Target, RNA polymerase subunit sigma-24 from the Patescibacteria group: MQTFKDKYLLFRIKTLNDTEAYGMIYDRYASRIYRFIYFKVATQADAEDIVSETFLKAWQYINEGQPVKNLNALLYSIARNLVIDFYRFQAKKKSYEEPISIEIGANIGIANKIDSKQSEKRILQAIKSLKNEYSEVIVLRFFDDISISDIAKIIGKSQNNTRVLIHRALGSLKRVIEPQE

Starting design, a 65-residue minibinder: PPLSPADRRVLRRLFKEYLVLILALRARGRERRRSGDRGGADEDARRYREAWAQLAPIMEELARE

The site was mostly helical, with a nonpolar surface formed by target I123, F142, F143, L170, L173 and I177, charges at R141, D145 and K174, and a loop carrying E178 and P179. The binder laid two helices against it. Residues numbered up to 65 below belong to the binder, and those above 100 to the target. All structures and effects on binding were computed, not measured.

## Trial 1: F15L and E65D

Carrying F15L and E65D, the modelled complex appeared far less stable than that of the starting design. F15, in helix 1, had rested against target F142, L170 and L173, and the C-terminal E65 against target I148. The variant could not be placed reliably, so its contacts were unknown. Leucine is nonpolar but lacks the broad ring, which may have been needed to fill this patch, though the shorter acid at 65 could also have contributed. The starting sequence remained the working design.

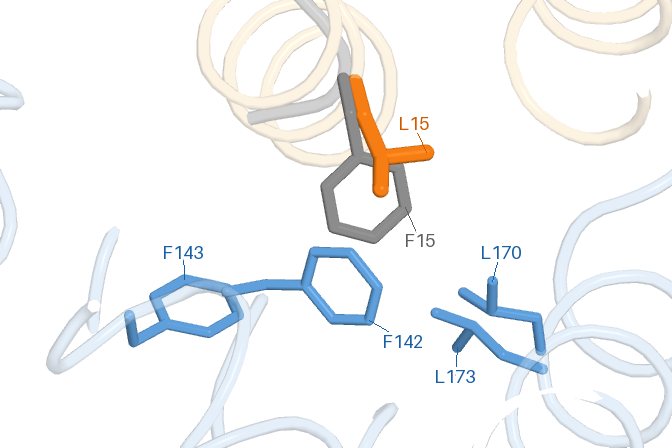
F15L, with the variant laid onto the earlier pose, showing the old side chain in gray, the new one in orange and target F142, F143, L170 and L173 in blue. Only one of the repeated predictions is pictured each time, with dashes for its possible hydrogen bonds; the description keeps to bonds found in a majority of the models.

## Trial 2: R26M and Y48N

The bottom line on R26M with Y48N was poorer predicted binding. R26 in helix 1 had hydrogen-bonded to the backbone of target V176. Y48 in helix 2 had done the same with I177 and E178 while lying against P179. No dependable pose emerged, but methionine cannot donate arginine's hydrogen bond and asparagine has much less reach than tyrosine, so either could have loosened this end of the interface. Neither was kept.

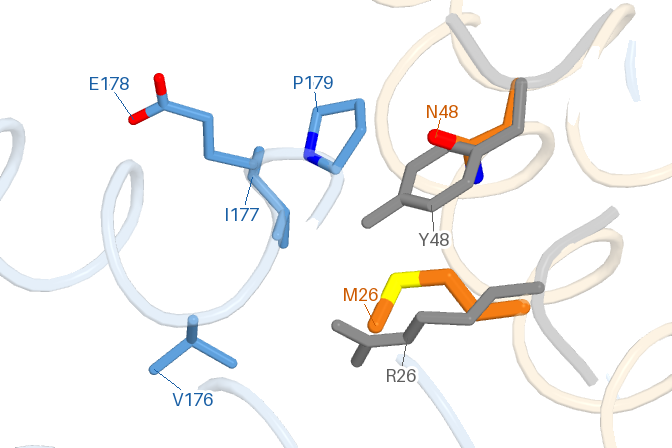
Y48N and R26M beside target V176, I177, E178 and P179.

## Trial 3: K16R and W52F

Judged against the working design, the K16R and W52F variant had a far firmer predicted hold on the target. In helix 1, R16 kept lysine's hydrogen bond to the target F142 backbone and its contact with F143, and added a salt bridge to D145. In helix 2, F52 met the same target residues as tryptophan had: K174, I177, E178 and P179. Elsewhere, binder R12 gained packing against R141, while V20 lost I123 and M59 lost I177.

Arginine's forked head can serve a backbone carbonyl and a carboxylate together, a plausible source of the gain, although the smaller ring at 52 may also have fitted better. Both mutations entered the working design.

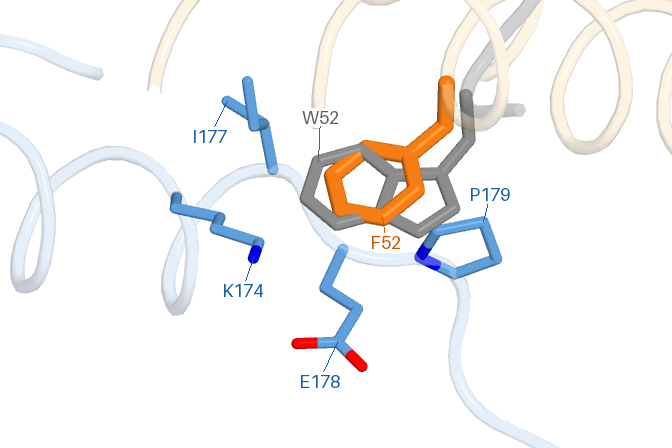
W52F with target K174, I177, E178 and P179.

## Trial 4: F15Y and R49I

Carrying F15Y and R49I, the binder was predicted to be much weaker than the working design. F15 had sat among target F142, F143, L170 and L173, and R49 in helix 2 had leaned on P179. The variant's placement was uncertain. Burying a hydroxyl among nonpolar side chains is costly, so this result and the leucine one suggested a patch sensitive to both polarity and shape, though R49I could not be excluded as a cause. The pair was dropped.

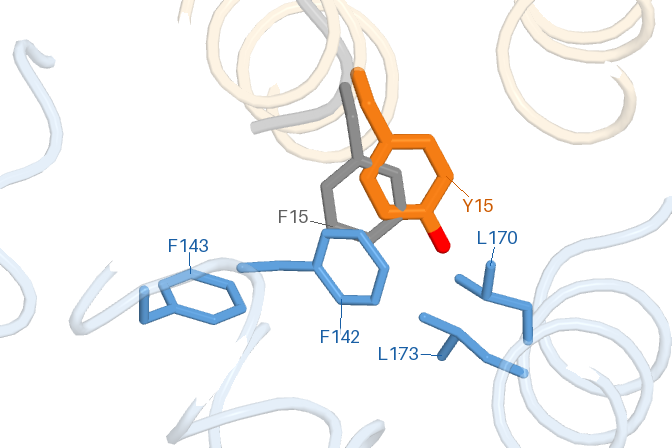
F15Y, laid onto the earlier pose, among target F142, F143, L170 and L173.

## Trial 5: R16H and A56P

The R16H and A56P variant was expected to bind far more weakly than the working design. It gave no trustworthy pose. Histidine is short and mostly neutral, so it probably could not reproduce R16's links to the target F142 backbone and D145. A56 had only grazed target K174, but proline there could have kinked helix 2 between the contact residues F52 and M59. The working design stood.

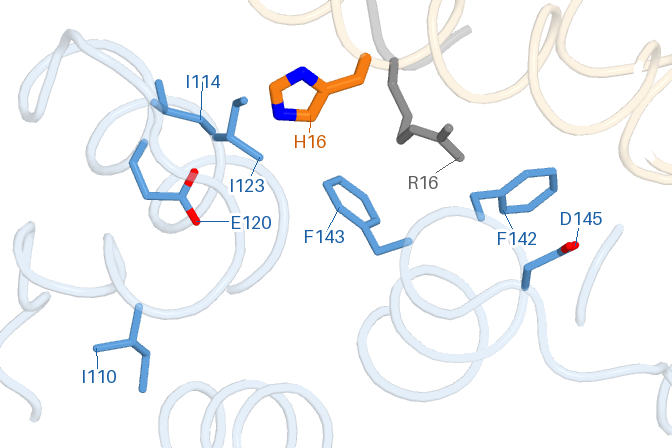
R16H with nearby target residues, including I123, F142, F143 and D145.

## Trial 6: R13V and E17Q

My read on R13V with E17Q was a gain in predicted affinity. Neither helix 1 position had made a lasting target contact before. V13 still made none, whereas Q17 now lay against target I108. A neutral amide may be easier to settle beside a nonpolar side chain than a charged carboxylate, but its effect was not separated from that of R13V. Both were carried forward.

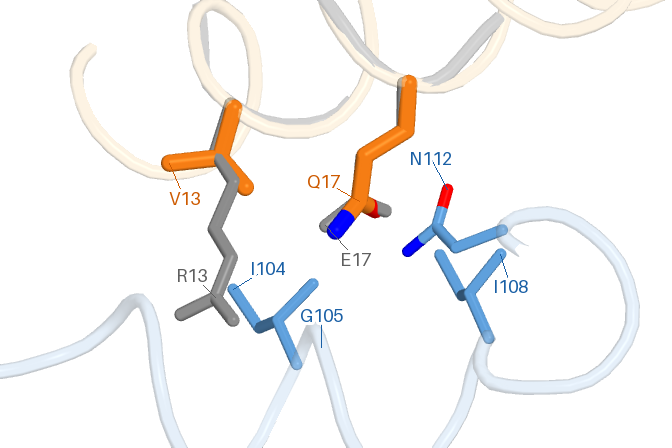
E17Q and R13V, with the old binder laid onto the new pose, near target I104, G105, I108 and N112.

## Trial 7: L55Y and M59D

With L55Y and M59D, the computed complex looked far less stable than that of the working design. In helix 2, L55 had just brushed target I177, while M59 had covered L170, L173 and K174. The new contacts could not be established. Aspartate probably put a charge against a nonpolar surface, and the bulkier tyrosine may have added crowding. Both were discarded.

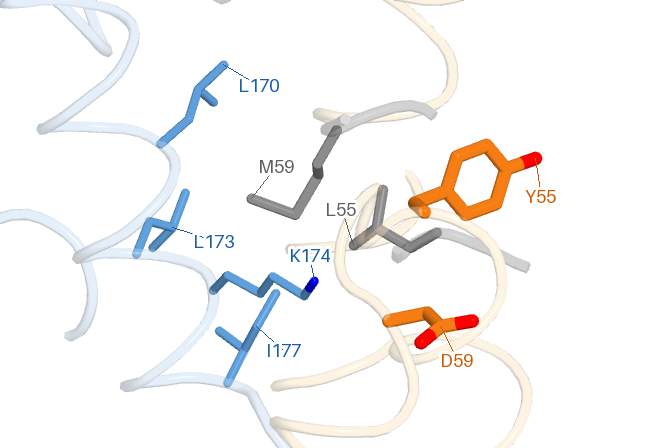
M59D and L55Y, laid onto the earlier pose, with target L170, L173, K174 and I177.

## Trial 8: R12Q and V13A

For R12Q with V13A, the bottom line was poorer computed binding. R12 in helix 1 had packed against target R141 and F142 and formed a salt bridge with D145. Q12 kept F142 but lost R141, and held D145 through a hydrogen bond alone. Removing the positive charge near R141 may have brought little relief, since binder R8 now approached it instead. A13, like valine, had no stable target contact, which made the lost salt bridge the likelier explanation. R12 and V13 stayed.

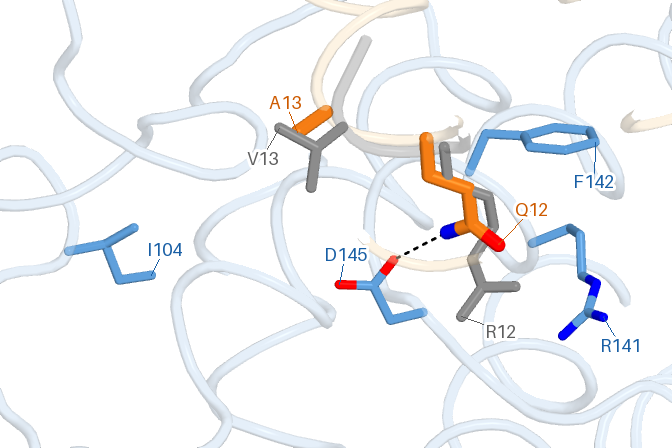
R12Q and V13A with target I104, R141, F142 and D145.

## Trial 9: M59W and E60I

Against the working design, the M59W and E60I variant's modelled hold was far looser. M59 had fitted against target L170, L173 and K174, and its neighbour E60 had paired with the charge of K174. No reliable arrangement was found for the variant. Rigid tryptophan may have been too large for a space that suited flexible methionine, and isoleucine cannot form a salt bridge. Neither was retained.

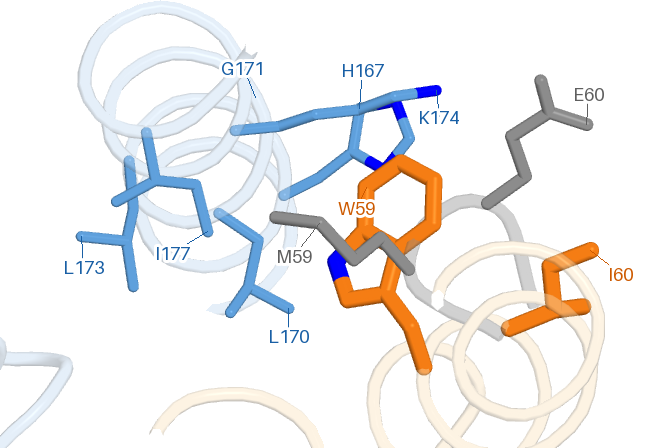
M59W and E60I facing target H167, L170, G171, L173, K174 and I177.

## Trial 10: Y48R and E65P

With Y48R and E65P, the design was predicted to be a far weaker binder than the working design. Y48 had contacted target I177 and P179 and hydrogen-bonded to the I177 backbone. E65 had touched target I148 and bonded to R163 through its own backbone. The new pose was too uncertain to read. Arginine may have been a poor substitute for a ring against P179, while proline may have constrained the binder's terminus. The pair was set aside.

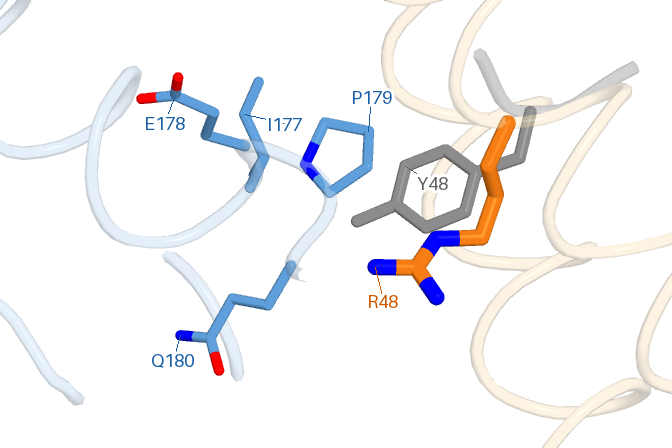
Y48R near target I177, E178, P179 and Q180.

## Trial 11: G29V and E60D

The G29V and E60D variant was expected to show stronger binding than the working design. Position 29 in helix 1 had no persistent target contact before or after, and D60 kept the salt bridge to target K174, so the contacts did not explain the gain. Replacing flexible glycine might have steadied the binder, or the shorter acid might have suited the spacing to K174. Both joined the working design.

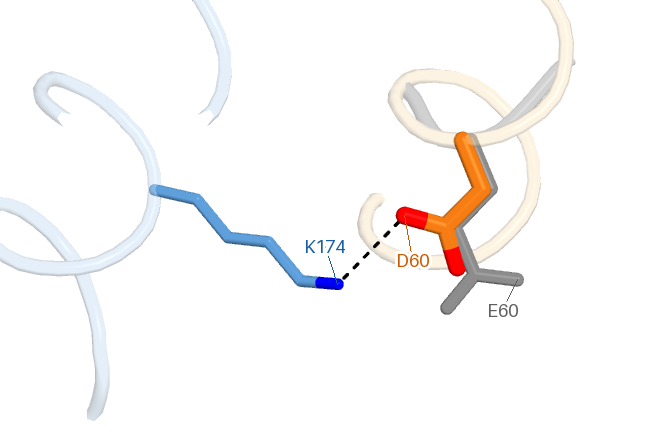
E60D beside target K174.

## Trial 12: I22V and E65S

My read on I22V with E65S was no real difference in predicted affinity. In helix 1, V22 skimmed target I177 just as isoleucine had. E65 by now had a salt bridge to target R141 alongside its I148 and R163 contacts, whereas S65 made only glancing contact with the latter two. Binder L23 gained packing against I177. The terminal contacts therefore seemed dispensable, unless that gain offset their loss. The working design was left unchanged.

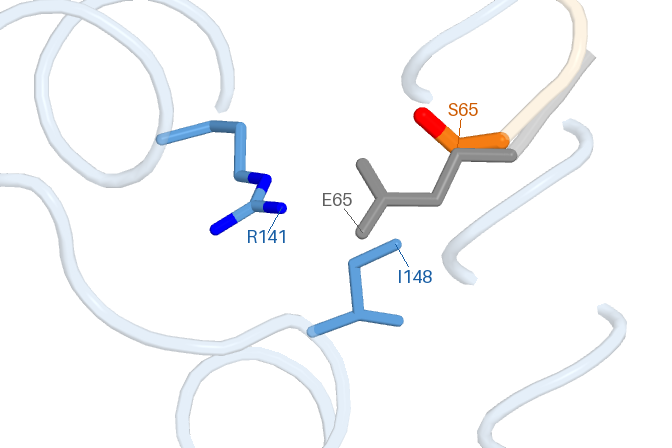
E65S with target R141 and I148.

## Trial 13: A24M and Y48V

Carrying A24M and Y48V, the modelled complex appeared much less stable than that of the working design. A24 in helix 1 had sat against target I114, but M24 lost that contact and scarcely reached R122. V48 still met target P179 but lacked the hydrogen bond to the I177 backbone. Binder R26 picked up a bond to that backbone, R26 and L55 gained packing against I177, and R12 lost its packing against R141.

Every replacement of Y48 had accompanied a predicted loss, suggesting that its ring and hydroxyl mattered together, though methionine may also have been too long for position 24. Neither was kept.

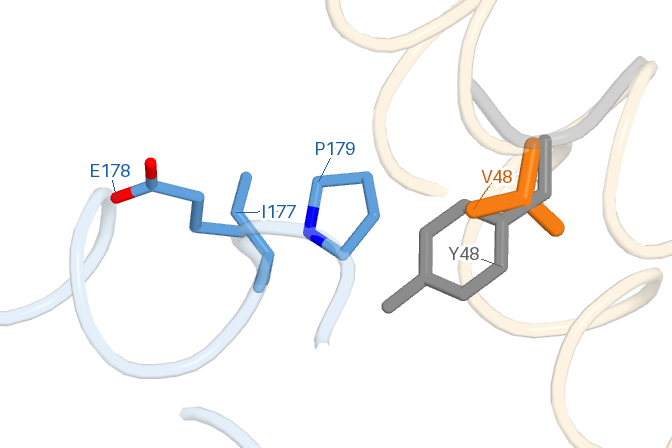
Y48V beside target I177, E178 and P179.

## Trial 14: R9W and F15M

R9W with F15M came down to far poorer predicted binding. Where F15 had engaged target F142, F143, L170 and L173, M15 reached only F142. R9 in helix 1 had made no consistent contact, and W9 merely brushed target D145. Binder R33 gained a salt bridge to target E181, while R12 lost its packing against R141. The reduced contact at 15 supported the inference that a phenyl ring was needed to span this patch. Both mutations were dropped.

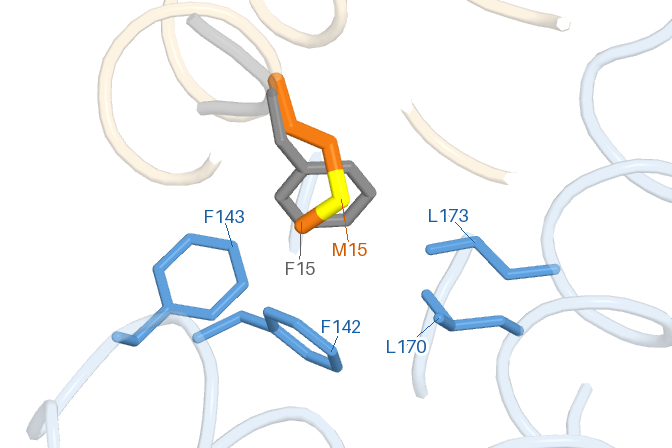
F15M among target F142, F143, L170 and L173.

## Trial 15: L19P and V20I

Judged against the working design, the L19P and V20I variant had a far looser predicted hold. L19 had bridged target I123 and I177, and V20 had rested on S119. The variant could not be positioned with confidence. Proline in the middle of helix 1 removes both leucine's bulk and a backbone hydrogen bond, which seemed a likelier cause than the extra carbon at 20. Neither was carried forward.

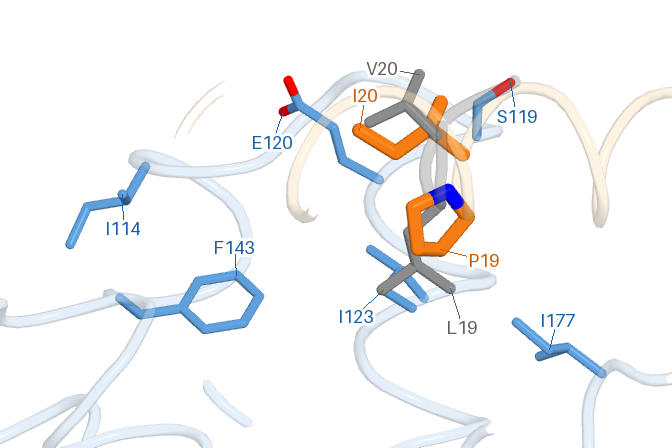
V20I and L19P with target I114, S119, E120, I123, F143 and I177.

## Final design

The best design came from trial 11 and carried R13V, K16R, E17Q, G29V, W52F and E60D. It was predicted to bind far better than the start, with a confidently modelled interface.

Final sequence: PPLSPADRRVLRVLFRQYLVLILALRARVRERRRSGDRGGADEDARRYREAFAQLAPIMDELARE

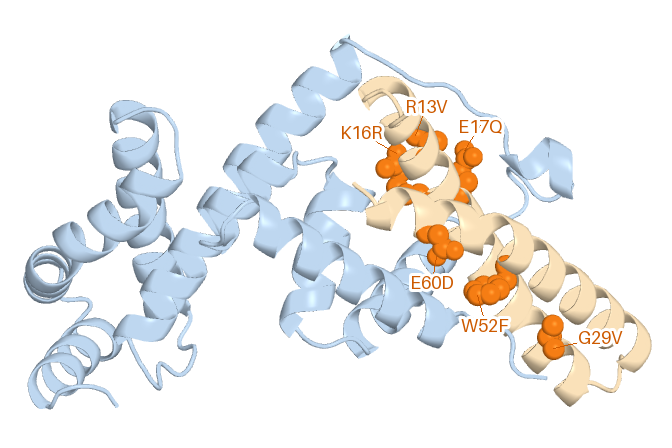
The final complex, with the target in pale blue, the binder in pale orange and side chains that differ from the start as orange spheres.

Because mutations came in pairs, the preferences of single positions remained inferences. The predictions favored a nonpolar centre, with binder F15 against target F142, F143, L170 and L173, L19 against I123 and I177, and a flexible M59 over L170, L173 and K174. Around it, they favored arginines at 12 and 16 to engage target D145, an acid at 60 for K174, phenylalanine at 52 against P179 and its neighbours, and Y48 and R26 to bond to the backbone at I177 and V176. Neutral Q17 and valines at 13 and 29 accompanied gains without forming steady contacts in the final interface, and position 65 tolerated serine.

The predictions argued against shrinking F15 or making it polar, placing charge or a bulky ring at 59, replacing Y48, giving up the salt bridges to target D145 or K174, and putting proline inside either binder helix.